The target was a PhnB-like domain-containing protein from Actinomycetes, possibly a single domain of the full protein. Its binding site spanned a set of strands and an adjoining helical region.

Target sequence: MSFLVSCTDQDEVDYYWSRLTDGGQESQCGWCKDRYGLSWQIVPERLFELLTDPEPARAVAATKAMRGMRKIVIADLEEAVGQV

The starting design was a 94-residue minibinder: SESEILIELKRIIKSPDDEKIARFVQKLVEILRREDDLETVKSLLREVEDILKEADEETAMFFIILLSVPSQKLSPKTREIVRRILRELADYLQ

Predicted starting complex, target first:
């Protein structure tokens, strides 16, 4: 059993991530496990906008930036997209 | 076409590349946005799920995140189907 959490902002991402990984385990790209071994995906709504940007270079930049993350950090996605 | 995008996905999971993955997600979302028949949406997404079950775990996990917050372009019913299929795939990877 796994659970997907759609977050409205970074504060909500940080809240779930810190609470779920306390005693648990961080993984890649927004995935984590809690202390009971359940898997979670903690995903900000802003991500889909960045991944579907009509400018392909910007969408690719967001995709590459996210692959390098554990917790998804919206500001870092925005920075990577902005440098295109 | 739906069959062309499935062929593309099969190629991507054999040699994953971030640019190809990003473009695939954009194409899939646009196809889903234009499709009014929910049974066709379900059928397409189950085929996508079946292909991703053959991908390596890291790639499948990545696709789950990329598709997990469906575009505001999608209808509420289509978004629910996407969410359900992604949950099934995520459960498979456990």
């Amino acid at each position: 059993m796994s659970f997907l959490v759609s977050c409205t902002d970074q504060d909500e991402v940080d809240y779930y991530w810190s609470r779920l990984t306390d005693g648990g385990q961080e993984s890649q790209c927004g995935w984590c496990k809690d202390r009971y071994g359940l898997s979670w995906q903690i995903v900000p709504e802003r991500l889909f906008e960045l991944l579907t940007d009509p400018e392909p270079a910007r969408a690719v930049a967001a995709t590459k930036a996210m692959r390098g993350m554990r917790k998804i950090v919206i500001a870092d996605l925005e920075e990577a997209v902005g440098q295109v | 076409s739906e069959s062309e995008i499935l062929i593309e996905l099969k190629r991507i999971i054999k040699s994953p590349d971030d640019e190809k993955i990003a473009r695939f997600v954009q194409k899939l979302v646009e196809i889903l946005r234009r499709e009014d028949d929910l049974e066709t949406v379900k059928s397409l997404l189950r085929e996508v799920e079946d292909i991703l079950k053959e991908a390596d775990e890291e790639t499948a996990m990545f696709f789950i995140i990329l598709l997990s917050v469906p575009s505001q372009k999608l209808s509420p019913k289509t978004r629910e189907i996407v969410r359900r299929i992604l949950r099934e795939l995520a459960d498979y990877l456990q």

Binder helix 4 lay across target W31, F48 and M66, helix 2 faced target V60 through R67, and helix 5 reached the target's N-terminus. All structures and binding effects here were computed, and none was measured.

The first candidate combined E58D and V69A, which were predicted to enhance binding over the start. The shorter D58 gave up a salt bridge to target R67 and only grazed target Q28. A69 left target V43 and E45, kept F48 and reached L51, perhaps letting helix 4 settle differently. Neither edit could be credited alone, and the pair became the current lead.

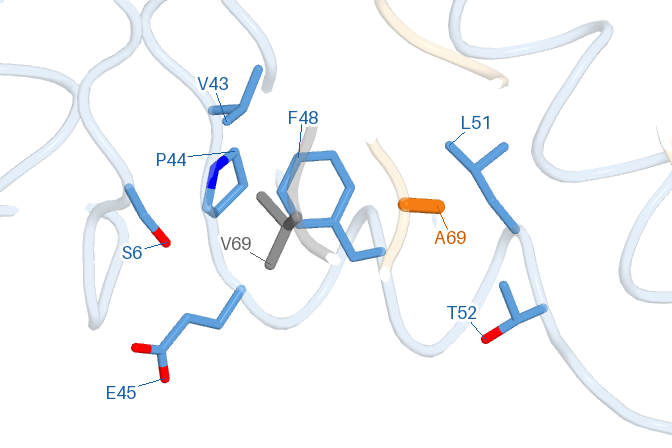
Binder V69A is shown near target V43, E45, F48 and L51, with the old side chain gray, the new one orange and target residues blue. Each close-up shows one of several predicted models, with close polar atoms joined by dashes; the text goes by what most predictions agree on, which may be fewer bonds.

M61K left predicted affinity about level, and the current lead stayed. Like methionine, lysine lay against target W31 and kept the backbone hydrogen bond to it. It also hydrogen-bonded to target S27, without evident benefit. Its long, flexible chain probably stood in for methionine's.

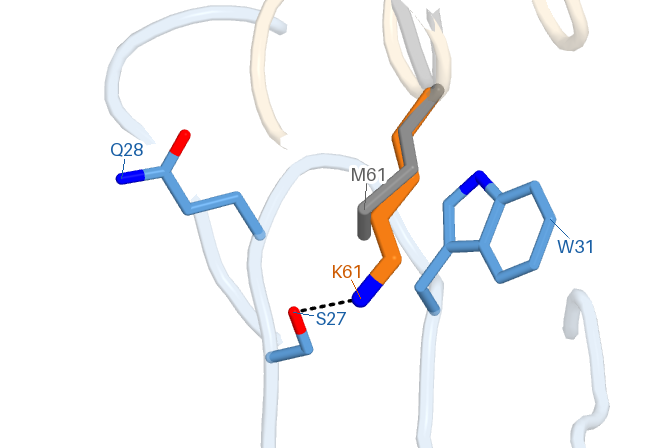
Binder M61K is shown with target S27, Q28 and W31.

D36S with F62M brought a large predicted loss and was dropped. No reliable bound arrangement emerged. Binder F62 had rested against target T63, M66 and R67, whereas D36 sat in a loop without lasting target contact. Losing the aromatic ring was one possible cause, but the pairing left this unresolved.

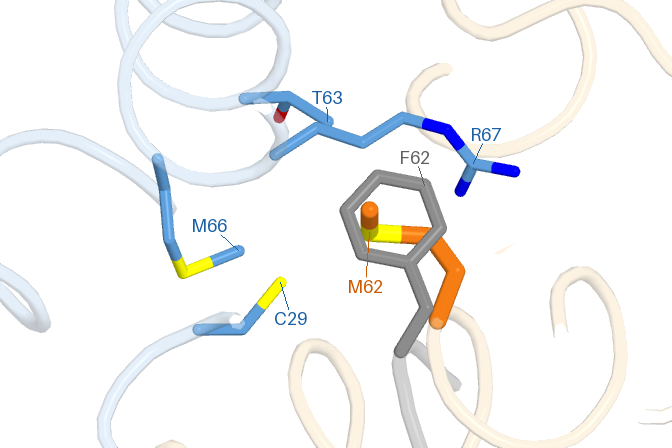
Binder F62M is shown with target C29, T63, M66 and R67.

Relative to the current lead, A22L with I64A sharply weakened the predicted association and was discarded. The binder could no longer be placed with confidence. A22 had touched target T63, and I64 had leaned on target W31. Leucine may have crowded the first spot, or alanine may have left the tryptophan poorly covered.

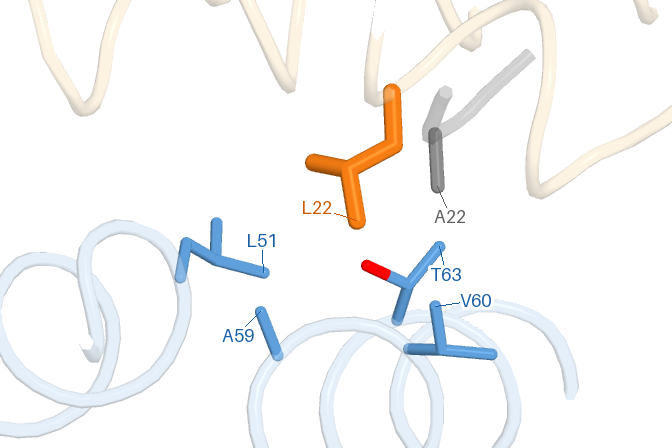
Binder A22L is shown with target L51, A59, V60 and T63.

Modelled binding improved with T59F and F62M, which entered the current lead. F59 had no lasting target contact, where threonine had brushed target R67. M62 kept R67 and exchanged target T63 and M66 for C29, while binder A90 regained target W31. Methionine was therefore workable at 62, suggesting that the earlier loss involved D36S or that F59 compensated here.

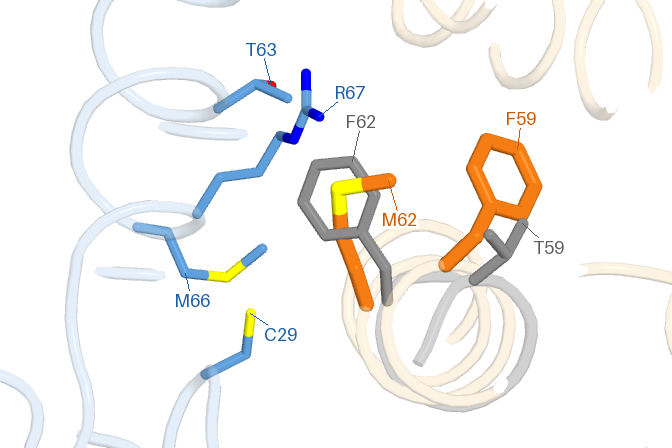
Binder F62M and T59F are shown with target C29, T63, M66 and R67.

D18Y with A69M was a large step backward in predicted binding and was rejected. No dependable complex was obtained. Tyrosine removed the charge that had paired D18 with target R67, and methionine added bulk where A69 had fitted against target F48 and L51. Either could have disrupted the fit.

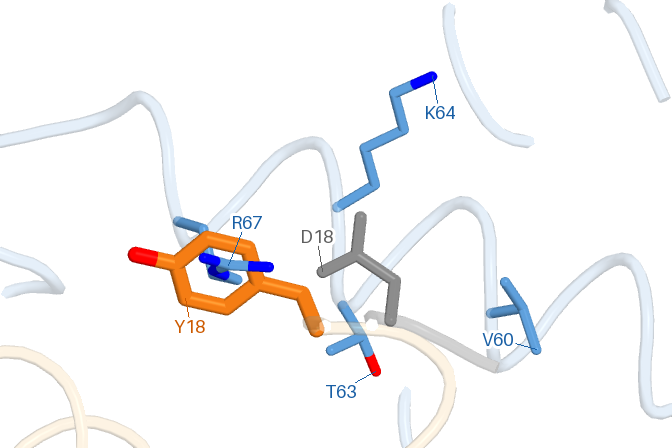
Binder D18Y, laid onto the earlier design's pose, is shown with target V60, T63, K64 and R67.

On its own, I64Q was predicted to impair binding severely, so isoleucine stayed. The model found no trustworthy placement for the binder. A polar amide was probably a poor substitute for hydrocarbon against target W31, a reading consistent with the earlier loss involving I64A.

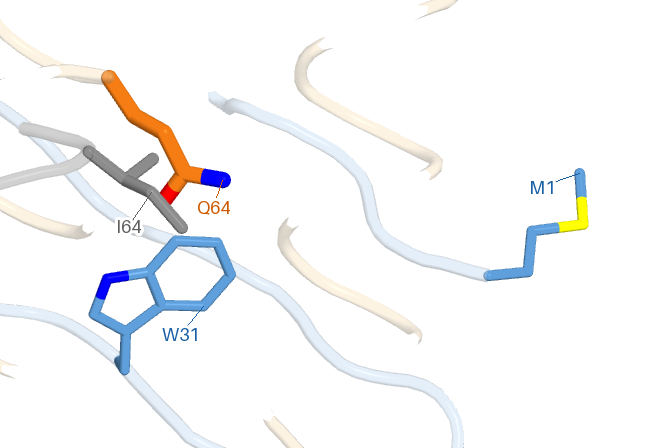
Binder I64Q is shown with target M1 and W31.

R87M with E88W sent predicted affinity far down and was set aside. The bound position became uncertain, although neither original helix 5 residue had held a lasting target contact. The contacts thus offered no explanation. Replacing charged residues with hydrophobic ones may have disturbed the binder itself.

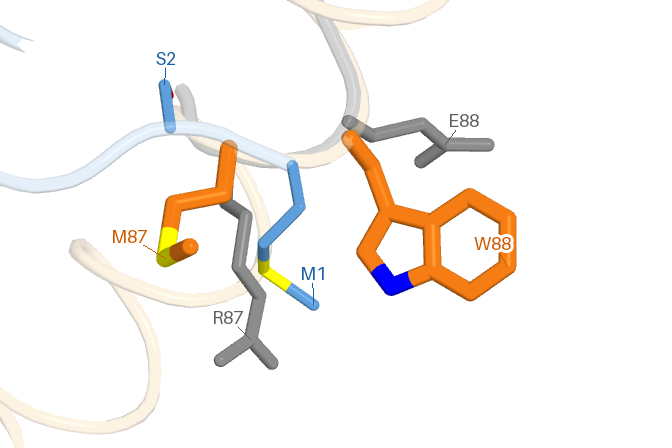
Binder R87M and E88W are shown with target M1 and S2.

R23Y with Q26R yielded a predicted gain, and both joined the current lead. Neither position had been steadily engaged in the preceding lead. Now Y23 lay against target P56 and V60, while R26 touched target P56 and hydrogen-bonded to the backbone of D53 and P54. Aromatic rings stack well on proline and arginine suits exposed carbonyls, so both may have contributed.

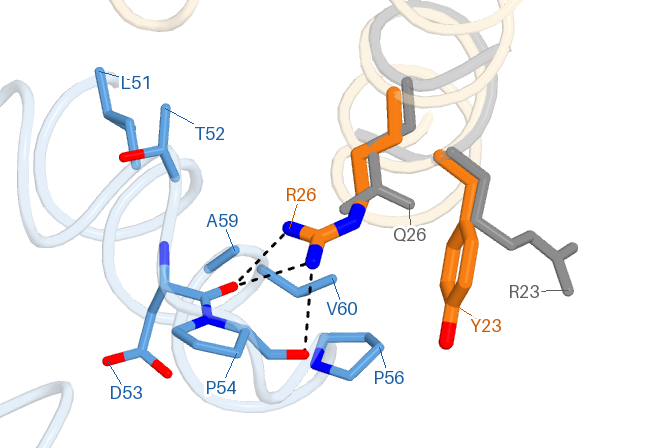
Binder Q26R and R23Y are shown with target D53, P54, P56 and V60.

A22V strengthened the modelled association and was carried forward. Alanine had touched only target V60, whereas valine also reached A59 and T63. Binder R26 lost its bond to target P54, but better filling of this shallow patch apparently outweighed that. The larger leucine tried earlier may have overshot, although I64A clouded that comparison.

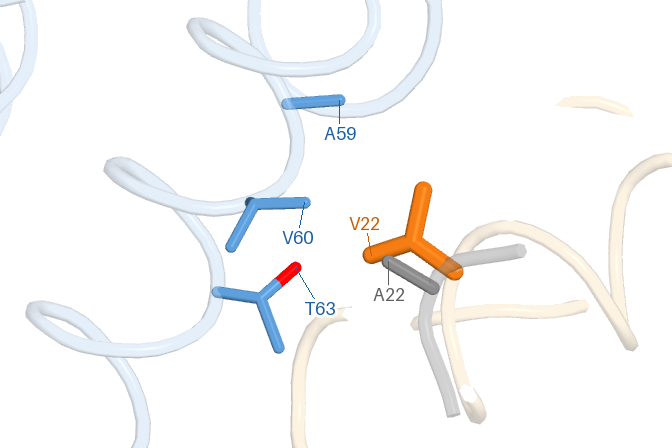
Binder A22V is shown with target A59, V60 and T63.

Predicted binding deteriorated with M61L, and the current lead kept methionine. Leucine preserved both the packing and the backbone hydrogen bond with target W31. Elsewhere, contacts shifted: binder V22 lost target T63, and I65 replaced S68 against target F48. Branching may have nudged the helix in a way that unbranched methionine and lysine avoided.

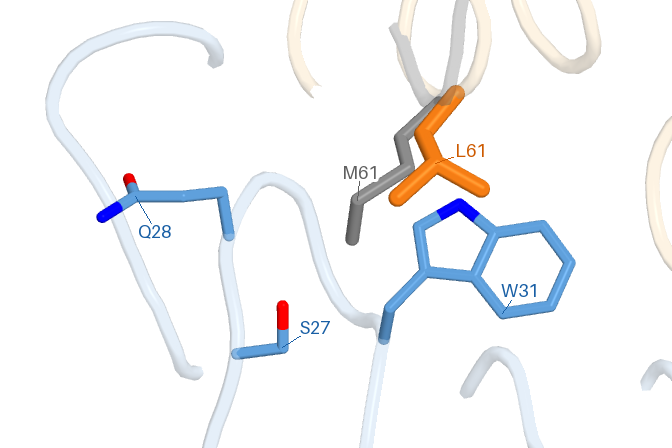
Binder M61L is shown with target S27, Q28 and W31.

M61L with R87Q was also a step backward in computed binding and was not kept. L61 again held target W31. Q87, unlike the arginine it replaced, hydrogen-bonded to the side chain and backbone of target S2, and binder D91 bonded to that serine too. These additions apparently could not offset the leucine.

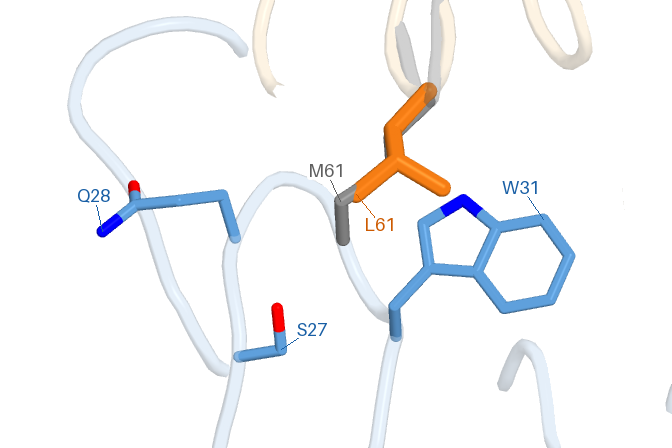
Binder M61L is shown beside target S27, Q28 and W31.

With D50G and Q72R, binding was expected to be roughly preserved, so the current lead stood. Binder position 50 had no lasting target contact before or after. R72 rested on target F48 as glutamine had, presumably through its hydrocarbon stem, and its charge found no partner.

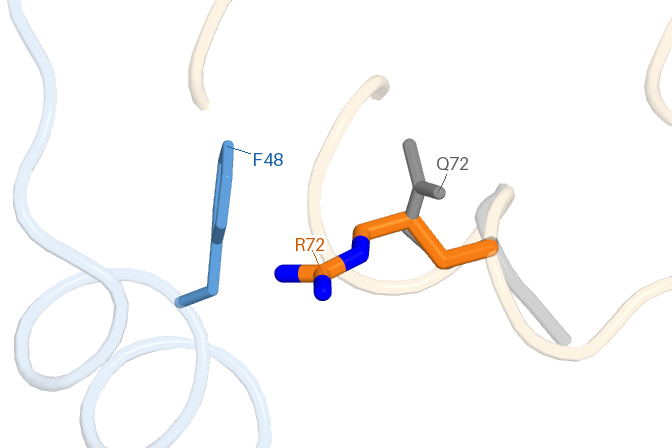
Binder Q72R is shown with target F48.

T40K with M61L lowered predicted affinity and was dropped. Binder position 40, in helix 3, remained unengaged. L61 kept its contacts with target W31, and I65 again replaced S68 against target F48. The resemblance to M61L alone pointed to leucine as the likely cause.

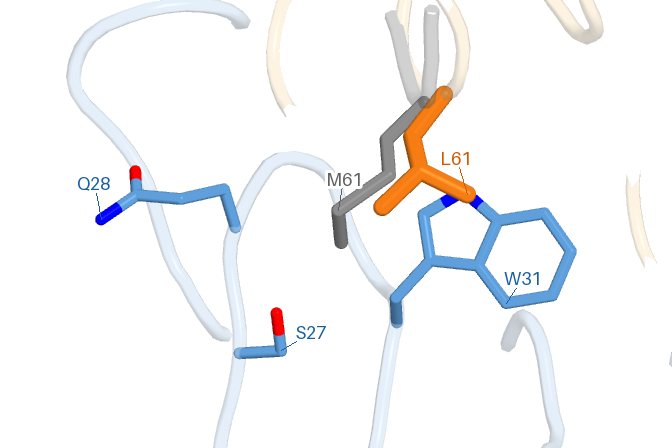
Binder M61L is shown near target S27, Q28 and W31.

D18S with Q72R gave near parity in predicted affinity and was not adopted. S18 lost target T63, kept K64 and replaced the salt bridge to R67 with a hydrogen bond. R72 again lay on target F48. The charge at 18 therefore seemed dispensable, so the earlier loss with D18Y and A69M more likely reflected bulk at one position or both.

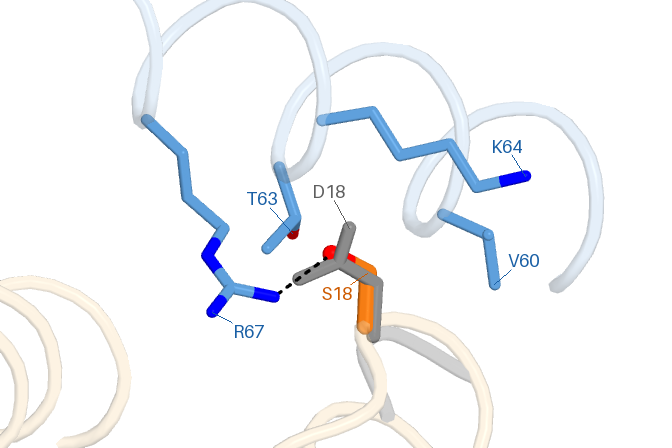
Binder D18S is shown with target V60, T63, K64 and R67.

A90W with Q94D greatly weakened the predicted association and was rejected. W90 spread beyond alanine's contact with target W31 to reach S2 and S39. D94 kept glutamine's hydrogen bond to target S39 and added a salt bridge to K33. However, binder M61 lost its backbone bond to target W31, M62 lost target C29, and L66 lost target M66. The bulky tryptophan may have pried helix 4 out of place, though neither edit was tested alone.

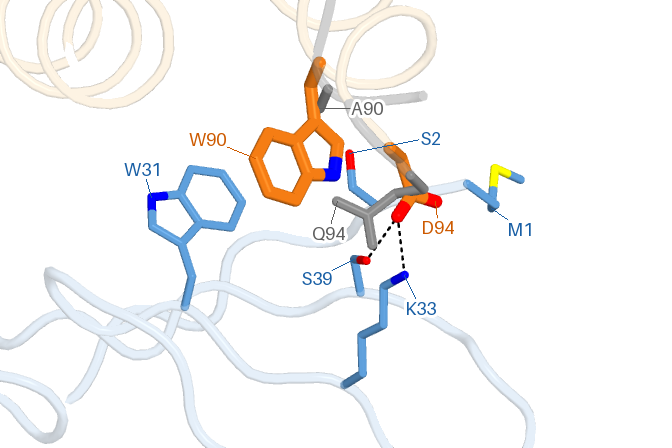
Binder Q94D and A90W are shown with target S2, W31, K33 and S39.

The best design overall was the lead established by A22V, which also carried R23Y, Q26R, E58D, T59F, F62M and V69A. Its predicted binding was far better than the start's, and its interface was modelled with confidence.

Final sequence: SESEILIELKRIIKSPDDEKIVYFVRKLVEILRREDDLETVKSLLREVEDILKEADEDFAMMFIILLSAPSQKLSPKTREIVRRILRELADYLQ

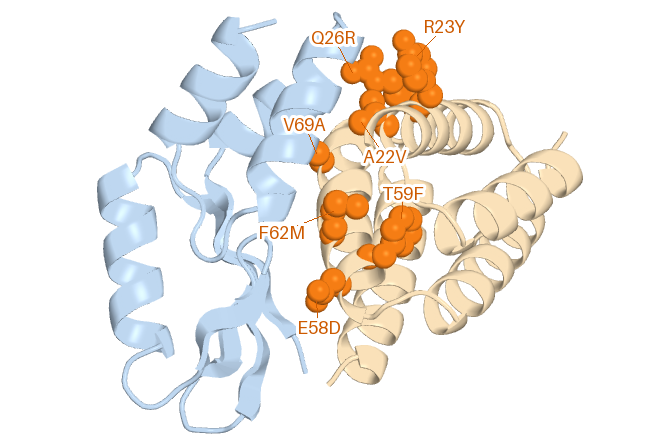
The final complex is shown with the target pale blue, the binder pale orange and side chains that differ from the start as orange spheres.

For this target, the predictions favored a largely hydrophobic helix 4 at the center of the interface. Binder M61, I64 and I65 covered target W31, helped by A90 from helix 5. Position 61 suited a long, unbranched side chain, and position 64 appeared to need a nonpolar one. M62 met target C29 and R67, L66 met target L51 and M66, and the small S68 and A69 sat against target F48. Position 72 tolerated glutamine or arginine.

On helix 2, the predictions favored a compact valine at 22 against target A59, V60 and T63, with tyrosine at 23 and arginine at 26 together gripping the target's D53 to P56 stretch. A small polar residue at 18, aspartate or serine, was enough to engage target R67.

The clearest edits to avoid were leucine at binder position 61 and glutamine at 64. Bulky residues at 18, 22, 69 or 90, hydrophobic replacements at 87 and 88, and serine at 36 were also suspect, though each was tried only alongside another edit. New contacts at the rim were not enough to raise predicted binding when the central packing was disturbed.